The binder covers a patch of a DUF3885 domain-containing protein where strands bearing aromatic and aliphatic side chains meet loops rich in charged residues. It is a 79-residue, three-helix minibinder that touches the target mostly with its second and third helices. Every structure and outcome here comes from computation, with nothing measured in an assay.

Target: MDYYQFMSRDIIKQNLEFEHIELVKNQSRFMDNGKLNHAVFEQVRFEMANYFHVLFKDVERIKLIFCVAYKDRYYRLNLRKYFKHFERFNFSLYHNELSDDCHQYAYIINKRDLNLQKLVKDICYQDFAYESQTFRKASILTIITNLDEDIFYYPYDDRGVVIYKK

Starting binder: MEKELERALKALMKFFEENNVTPPEAFFEFLQFMRAFYRKIKDGFGDERERYIQFEKAHSRARSIFMKFLKRLRERRRR

Computed backbone of the complex, before any changes:
């Protein structure tokens, strides 16, 4: 049995309700010839992003939380592509080392500075070997919340999104 | 695949009960468990498409079992 880590107690408030949303149910991620069905992934990305936009409609500032488990000690994760104008926010980074191989990065940004489509694309493709180099070299958990930390958006992969809220 | 997953899932659910894990925590950890299991098998024998399909069948069964467990946890919290 694989090692388990209870990261939820560090991130998700225990008294929140949750909703599990399945994206593009009952459509194969693969075409009959064994290649990925990119049209399905386009729809998955659209639905995933739409849930973010609805949930954070009236939110201006967001907190992005990346929990990263590195697979290669010599590889350094680059999250810059998920931010518009990353150089302006680099010095407001919170970094918490949970273990030698497990790191938590948190950023507080304006919602409009998030490159959501690049982030959603990498999340959706993370388990498909030839599509995402960033998520292949590290196991990345991505959670977005508001500053009050009473709504959480957890897009875990192409299969779905979890929303936590009161 | 399904039998191995179900056995591991039952052990996980027992661990949650013994450690007073709440329903939102349990669901979060269930997703991590399922993702770890998939990562374990995706590098196995056969092609990627076939393994993905077999996993989706096992996942559907595992999720059904787990959602019944969450119902029990929610009832426990109300007491």
């Amino acid at each position: 049995m694989d090692y388990y880590q209870f990261m939820s107690r560090d991130i998700i408030k225990q008294n929140l309700e949750f909703e599990h949303i399945e994206l593009v149910k009952n459509q194969s991620r693969f075409m009959d010839n064994g290649k990925l069905n990119h049209a399905v992934f386009e729809q998955v990305r659209f639905e995933m992003a739409n849930y973010f936009h609805v949930l954070f409609k009236d939110v201006e500032r967001i907190k992005l939380i990346f929990c990263v488990a590195y697979k290669d000690r010599y590889y350094r994760l680059n999250l810059r592509k998920y931010f518009k104008h990353f150089e302006r926010f680099n010095f407001s980074l919170y970094h918490n080392e949970l273990s030698d191989d497990c790191h938590q990065y948190a950023y507080i940004i304006n919602k409009r500075d998030l490159n959501l489509q690049k982030l959603v694309k990498d999340i959706c493709y993370q388990d498909f070997a030839y599509e995402s180099q960033t998520f292949r070299k590290a196991s990345i958990l991505t959670i977005i919340t508001n500053l009050d930390e009473d709504i959480f958006y957890y897009p875990y992969d192409d299969r779905g999104v979890v929303i936590y809220k009161k | 695949m399904e039998k191995e997953l179900e056995r591991a899932l039952k052990a996980l659910m027992k661990f949650f009960e013994e450690n007073n894990v709440t329903p939102p925590e349990a669901f979060f950890e269930f997703l991590q468990f399922m993702r770890a299991f998939y990562r374990k098998i995706k590098d196995g024998f056969g092609d990627e498409r076939e393994r993905y399909i077999q996993f989706e069948k096992a996942h559907s069964r595992a999720r059904s079992i787990f959602m019944k467990f969450l119902k029990r946890l929610r009832e426990r919290r109300r007491r």

Edits always refer to the binder. Each variant is compared with the parent sequence, meaning the best design up to that point.

For the E29→D and Y52→D variant, the predicted verdict is a badly impaired binder. In the parent, E29 on helix 2 hydrogen-bonds to target S8, and Y52 on helix 3 rests against target R29, F30 and F128. The variant cannot be placed reliably, but aspartate plausibly lacks both the reach of glutamate and the broad face of tyrosine.

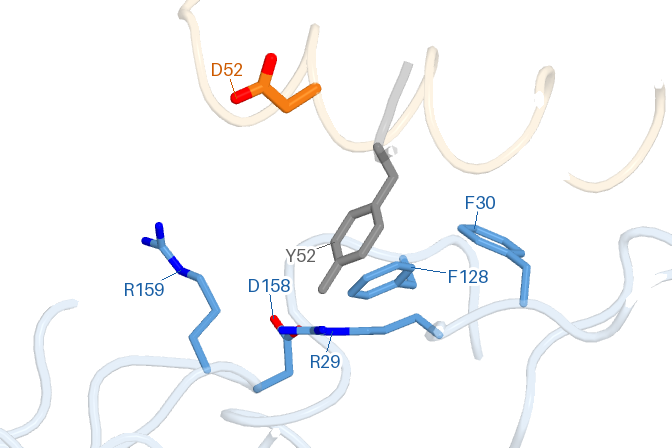
Y52→D near target R29, F30 and F128, with the old side chain gray, the new one orange and target residues blue. These views use one predicted model apiece and draw its polar contacts as dashes; the discussion ignores those that don't recur across predictions.

Together, E29→Y, R35→N and K42→N are predicted to be very detrimental to binding. On helix 2, R35 normally hydrogen-bonds to target Q126 and forms salt bridges with D127 and D157, while K42 only grazes that area. No dependable pose emerges. Removing two positive charges beside acidic residues may hurt, as may disturbing E29's bonds.

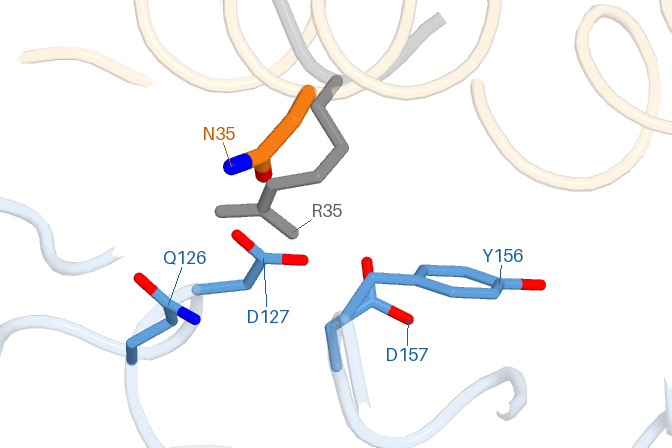
R35→N with target Q126, D127, Y156 and D157.

Versus the parent, the Q32→L and R35→Y variant is probably a far weaker binder. Leucine cannot make Q32's hydrogen bond from helix 2 to target Y154, and tyrosine cannot make R35's salt bridges. The pose is uncertain, so blaming these polar losses is an inference.

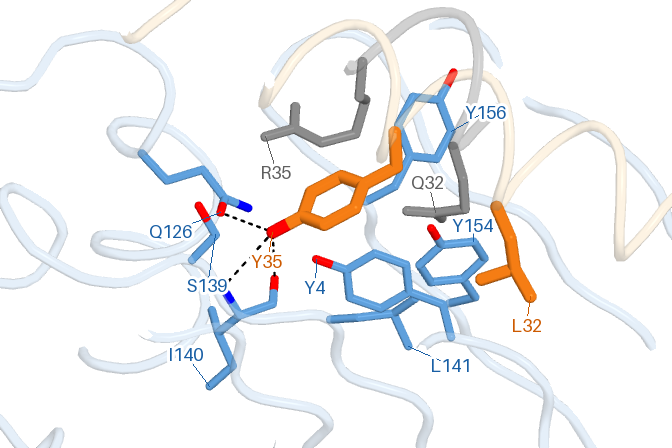
Q32→L and R35→Y near target Q126, L141, Y154 and Y156.

E56→D with L70→P leaves a much weaker predicted binder, with no settled pose. Both sit on helix 3, where E56 pairs with target R159 and L70 touches target F18. Aspartate keeps the charge on a shorter arm, while proline lacks the backbone NH a helix needs and may distort it.

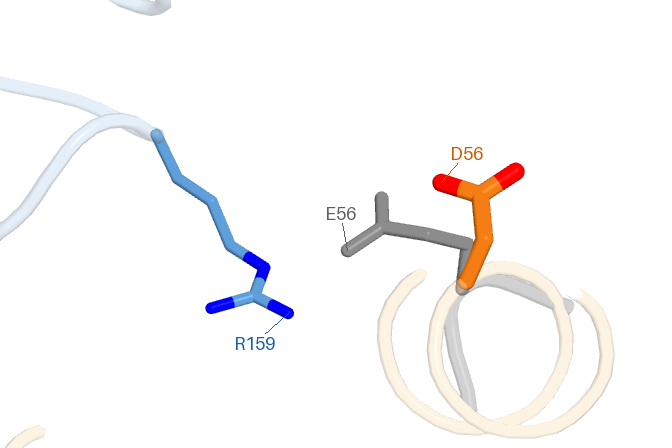
E56→D beside target R159, with the variant laid onto the parent's pose.

With A8→P and F28→E, modelled binding appears greatly diminished. F28 on helix 2 nestles among target M7, S8, L141, I143 and Y154, a largely nonpolar site ill suited to a carboxylate. A8 hardly reaches the target, but proline could disrupt helix 1. The model finds no convincing placement.

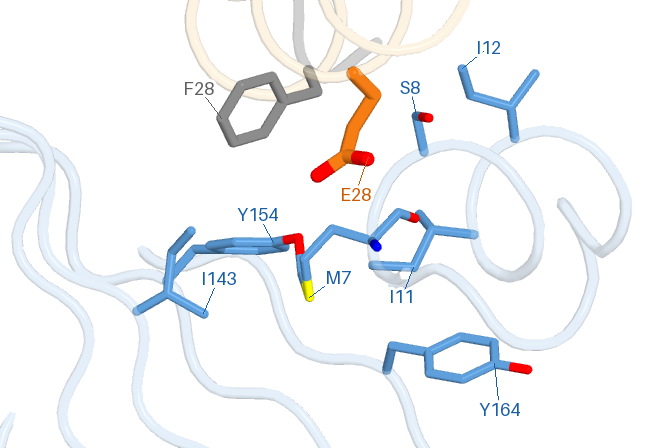
F28→E among target M7, S8, I143 and Y154.

The predicted verdict on F27→S, Q32→D and E48→R is a severely impaired binder of uncertain pose. F27 on helix 2 covers target F18, H20 and V162, which little serine could scarcely do. Aspartate may also fall short of Q32's partner, target Y154, and arginine reverses the charge where E48, on helix 3, meets target F30.

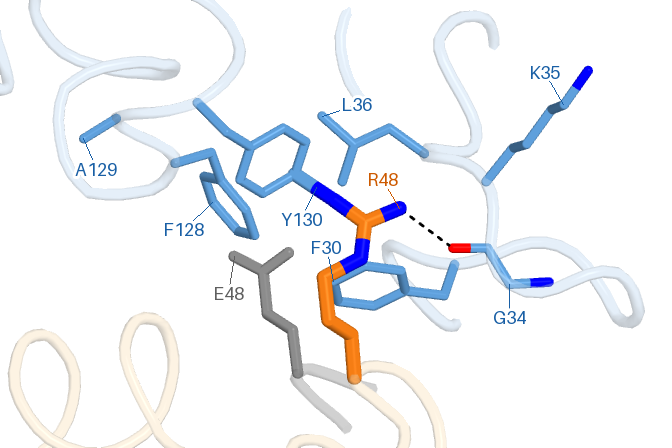
E48→R near target F30, F128 and A129.

F16→Y, F33→K and E56→Q are predicted to harm binding greatly. Glutamine cannot keep E56's salt bridge to target R159, but F16 has no consistent target contact and F33 only brushes target Y4. With no trustworthy pose, the contacts explain little; the phenylalanines might support the binder's own fold.

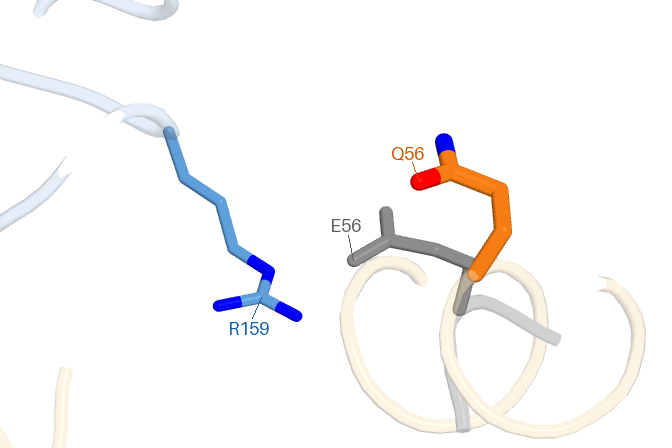
E56→Q beside target R159, with the variant overlaid on the parent's pose.

The A8→W, E48→F and R49→V variant is probably much weaker than the parent and has no clear pose. E48 and R49 both lean on target F30, and R49 hydrogen-bonds to the backbone of target M31. Valine has neither that reach nor a side-chain donor, and tryptophan might crowd helix 1.

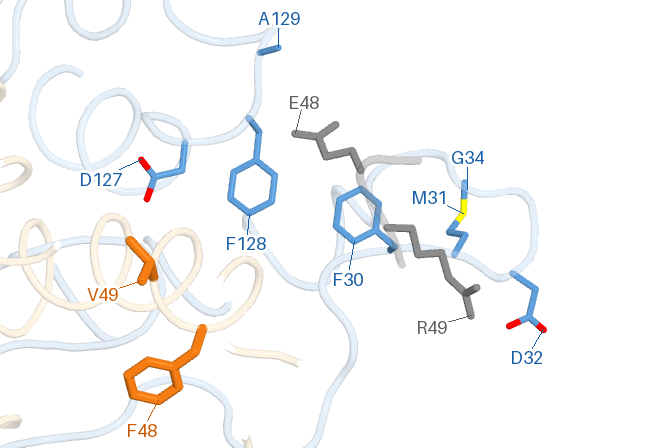
E48→F and R49→V near target F30 and M31, with the variant laid onto the parent's pose.

R39→P, Y52→K and H59→R leave a far weaker binder in the prediction. R39 and H59 make only glancing contacts, but proline now interrupts helix 2, and lysine replaces Y52's ring with a positive charge near target R29. Either could explain why no firm pose is found.

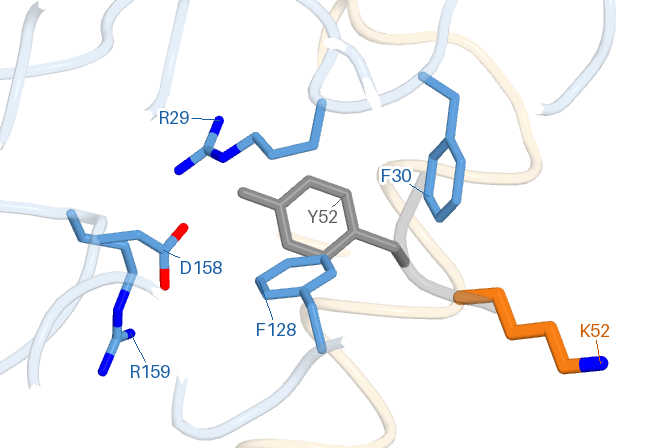
Y52→K with target R29, F30, F128 and R159.

In the presence of F28→M, E29→K and R35→K, computed binding appears sharply reduced and the pose is unresolved. Methionine stays nonpolar but gives up F28's flat ring, lysine at 35 keeps the charge with fewer hydrogen-bond donors, and position 29 reverses charge. Their shares cannot be separated.

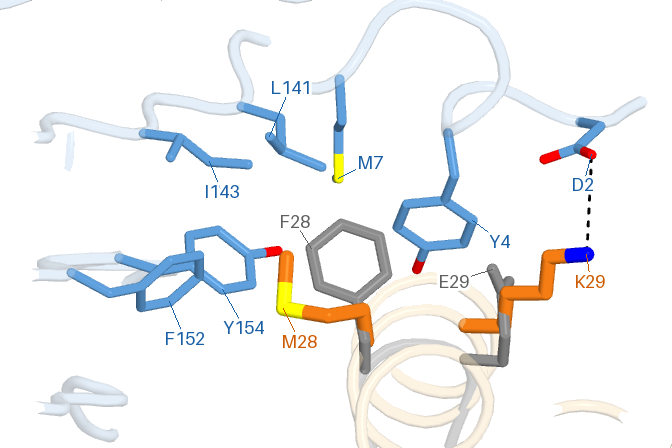
F28→M and E29→K near target Y4, M7, L141 and Y154.

For L31→I with R49→L, the prediction is a heavily impaired binder that cannot be positioned with confidence. L31 on helix 2 lies against target Y156, where isoleucine's branch near the backbone may fit poorly. Leucine at 49, meanwhile, cannot offer a side-chain hydrogen bond to target M31.

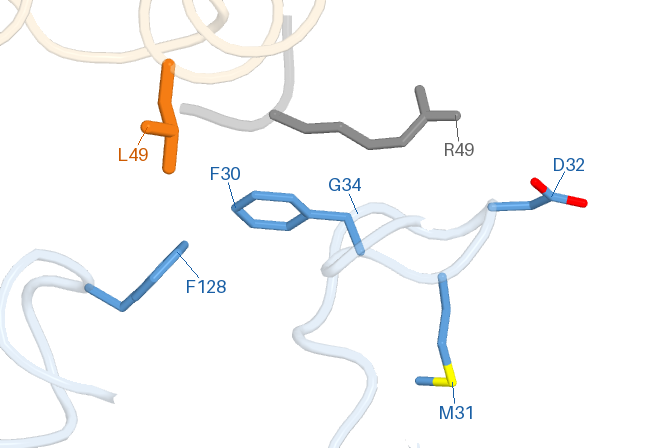
R49→L near target F30 and M31, with the variant overlaid on the parent's pose.

F27→R with Y52→D is predicted to be detrimental to binding. The binder adopts a different pose: R27 leaves the target's F18 patch to touch A69 and hydrogen-bond to the Y70 backbone, while D52 finds no lasting partner. Charging two aromatic positions seems to undo the original fit.

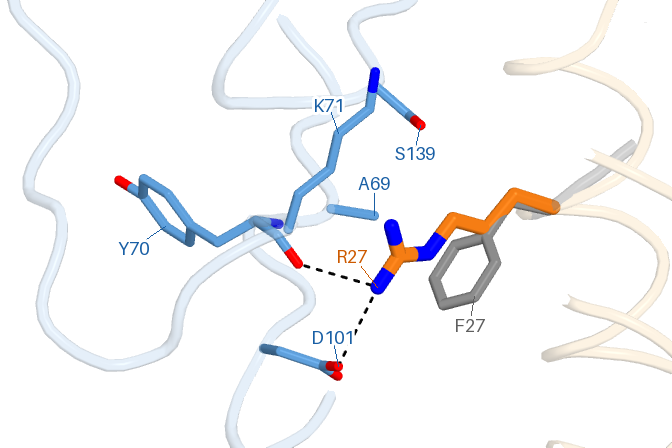
F27→R near target A69 and Y70, with the old binder laid onto the new pose.

Against the parent, the A8→L, F27→L and E29→P variant is probably far weaker. L27 still meets target F18 and V162 but loses H20, P29 trades the S8 hydrogen bonds for contact with target Y4, and L8 makes no regular contact. The pose shifts, breaking Q32's bond to target Y154. New contacts from binder L31, Y38 and R39 apparently fail to compensate.

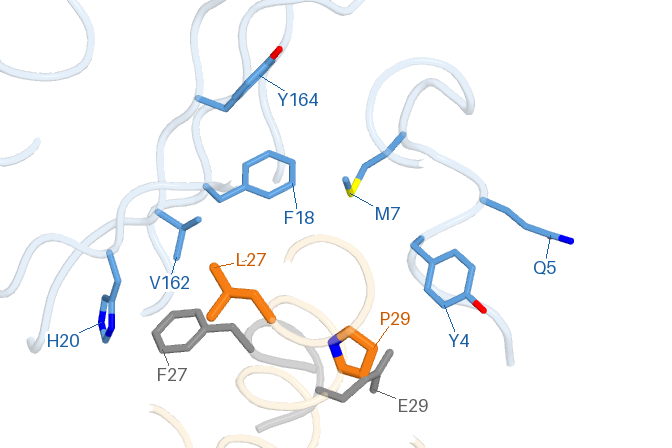
F27→L and E29→P with target Y4, F18, H20 and V162.

R35→Q with R63→H leaves the binder much weaker by prediction, without a reliable pose. R63 on helix 3 normally hydrogen-bonds to target H20 and pairs with target E22. Both replacements are shorter and largely uncharged, so salt bridges are probably lost on two helices at once.

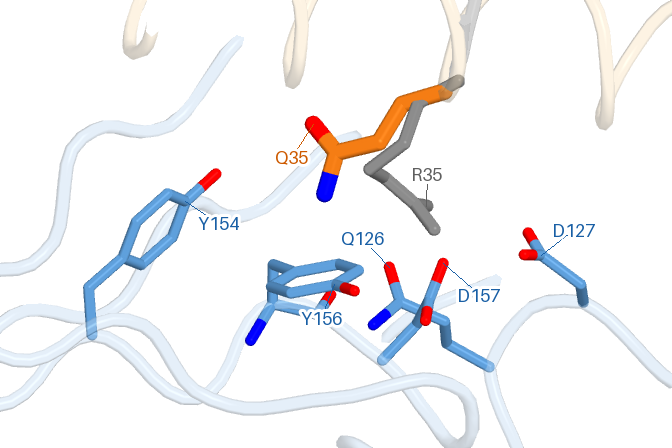
R35→Q near target Q126, D127 and D157, with the variant laid onto the parent's pose.

With E48→L and Y52→Q, predicted binding appears strongly diminished, and the placement is doubtful. Both original residues touch target F30. Leucine could in principle suit that ring, but glutamine probably cannot cover target R29, F30 and F128 as tyrosine does.

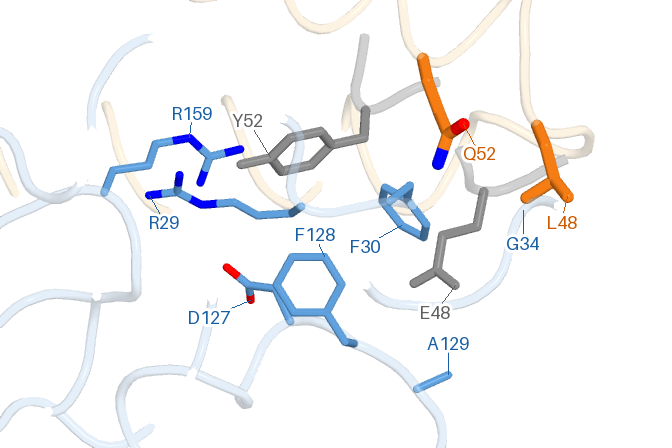
E48→L and Y52→Q near target R29, F30 and F128, with the variant overlaid on the parent's pose.

For P24→S and Y38→R, the predicted verdict is an improved binder. At the start of helix 2, P24 touched and hydrogen-bonded to target Y164; S24 instead bonds to the target's I12 backbone and to N15, and touches F18. Y38 merely rested on target D127, whereas R38 forms salt bridges with D127, D157 and D158. That acidic cluster plausibly outweighs the like charges of nearby target R29 and R159, though either edit could drive the gain.

The improvement comes despite binder F28 losing contact with target S8 and I143, and E56 losing its salt bridge, so that bridge looks dispensable here. Both edits enter the parent sequence.

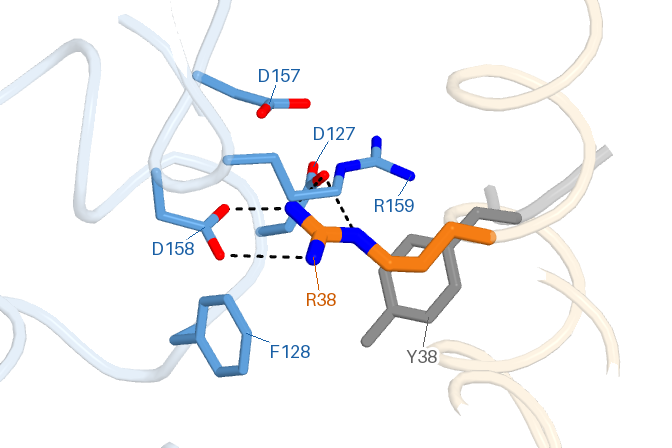
Y38→R with target D127, F128, D157, D158 and R159.

Applied to this parent, K42→R, H59→Y and R77→W are predicted to be beneficial for binding. K42 already touches target D127; arginine adds a salt bridge to it and a hydrogen bond to the target's Q126 backbone, despite the like charge of target R136. Y59 and W77 on helix 3 only skim the surface, making R42 the likeliest contributor, though it is not tested alone.

Elsewhere, binder S24 and R35 gain hydrogen bonds to the backbones of target L16 and I140, respectively, while R35 loses its bridge to D157. All three edits are kept.

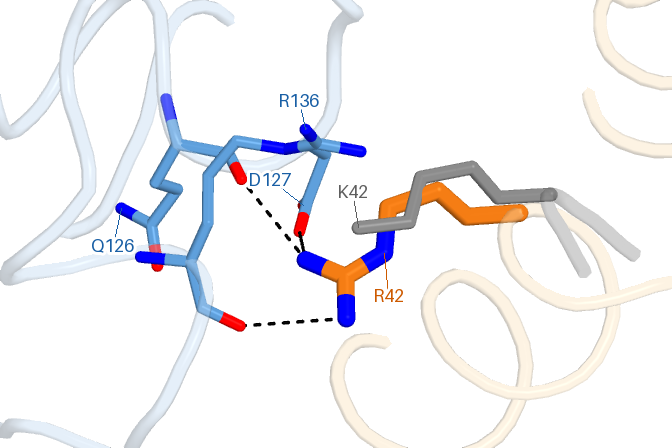
K42→R with target Q126, D127 and R136.

The best design overall thus carries P24→S, Y38→R, K42→R, H59→Y and R77→W. It has a confidently modelled interface and is predicted to bind far better than the starting binder.

Final binder: MEKELERALKALMKFFEENNVTPSEAFFEFLQFMRAFRRKIRDGFGDERERYIQFEKAYSRARSIFMKFLKRLRERWRR

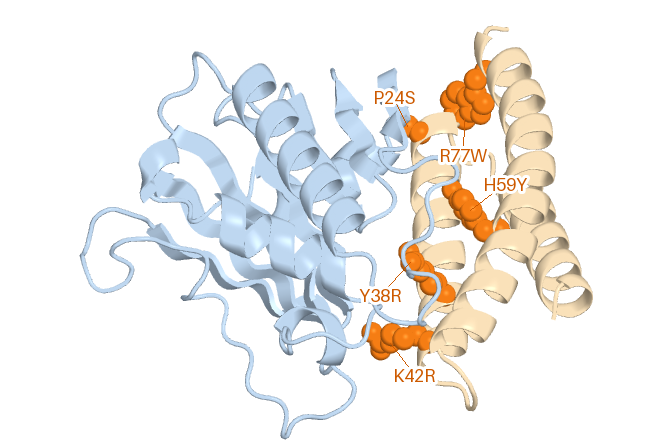
The final complex, with the target pale blue, the binder pale orange and side chains that differ from the start as orange spheres.

The predictions favor a binder with a hydrophobic center on helix 2: F27 against target F18, H20 and V162, F28 against I12, L141 and Y154, and L31 against Y156. Beside it they favor hydrogen bonding, from a small polar residue at 24 to the target backbone around I12 to L16, and from Q32 and R35 to target Y154. Arginines at 38, 39 and 42 suit target D127, with R38 also reaching D157 and D158. On helix 3, the favored arrangement keeps an aromatic at 52 against target R29, F30 and F128, long side chains at 48 and 49 along F30, and R63 opposite target E22.

The predictions argue against charging or shrinking the aromatic anchors, replacing R35 and putting proline inside the helices. Because every variant combines edits, these preferences are better supported as a pattern than at any single position.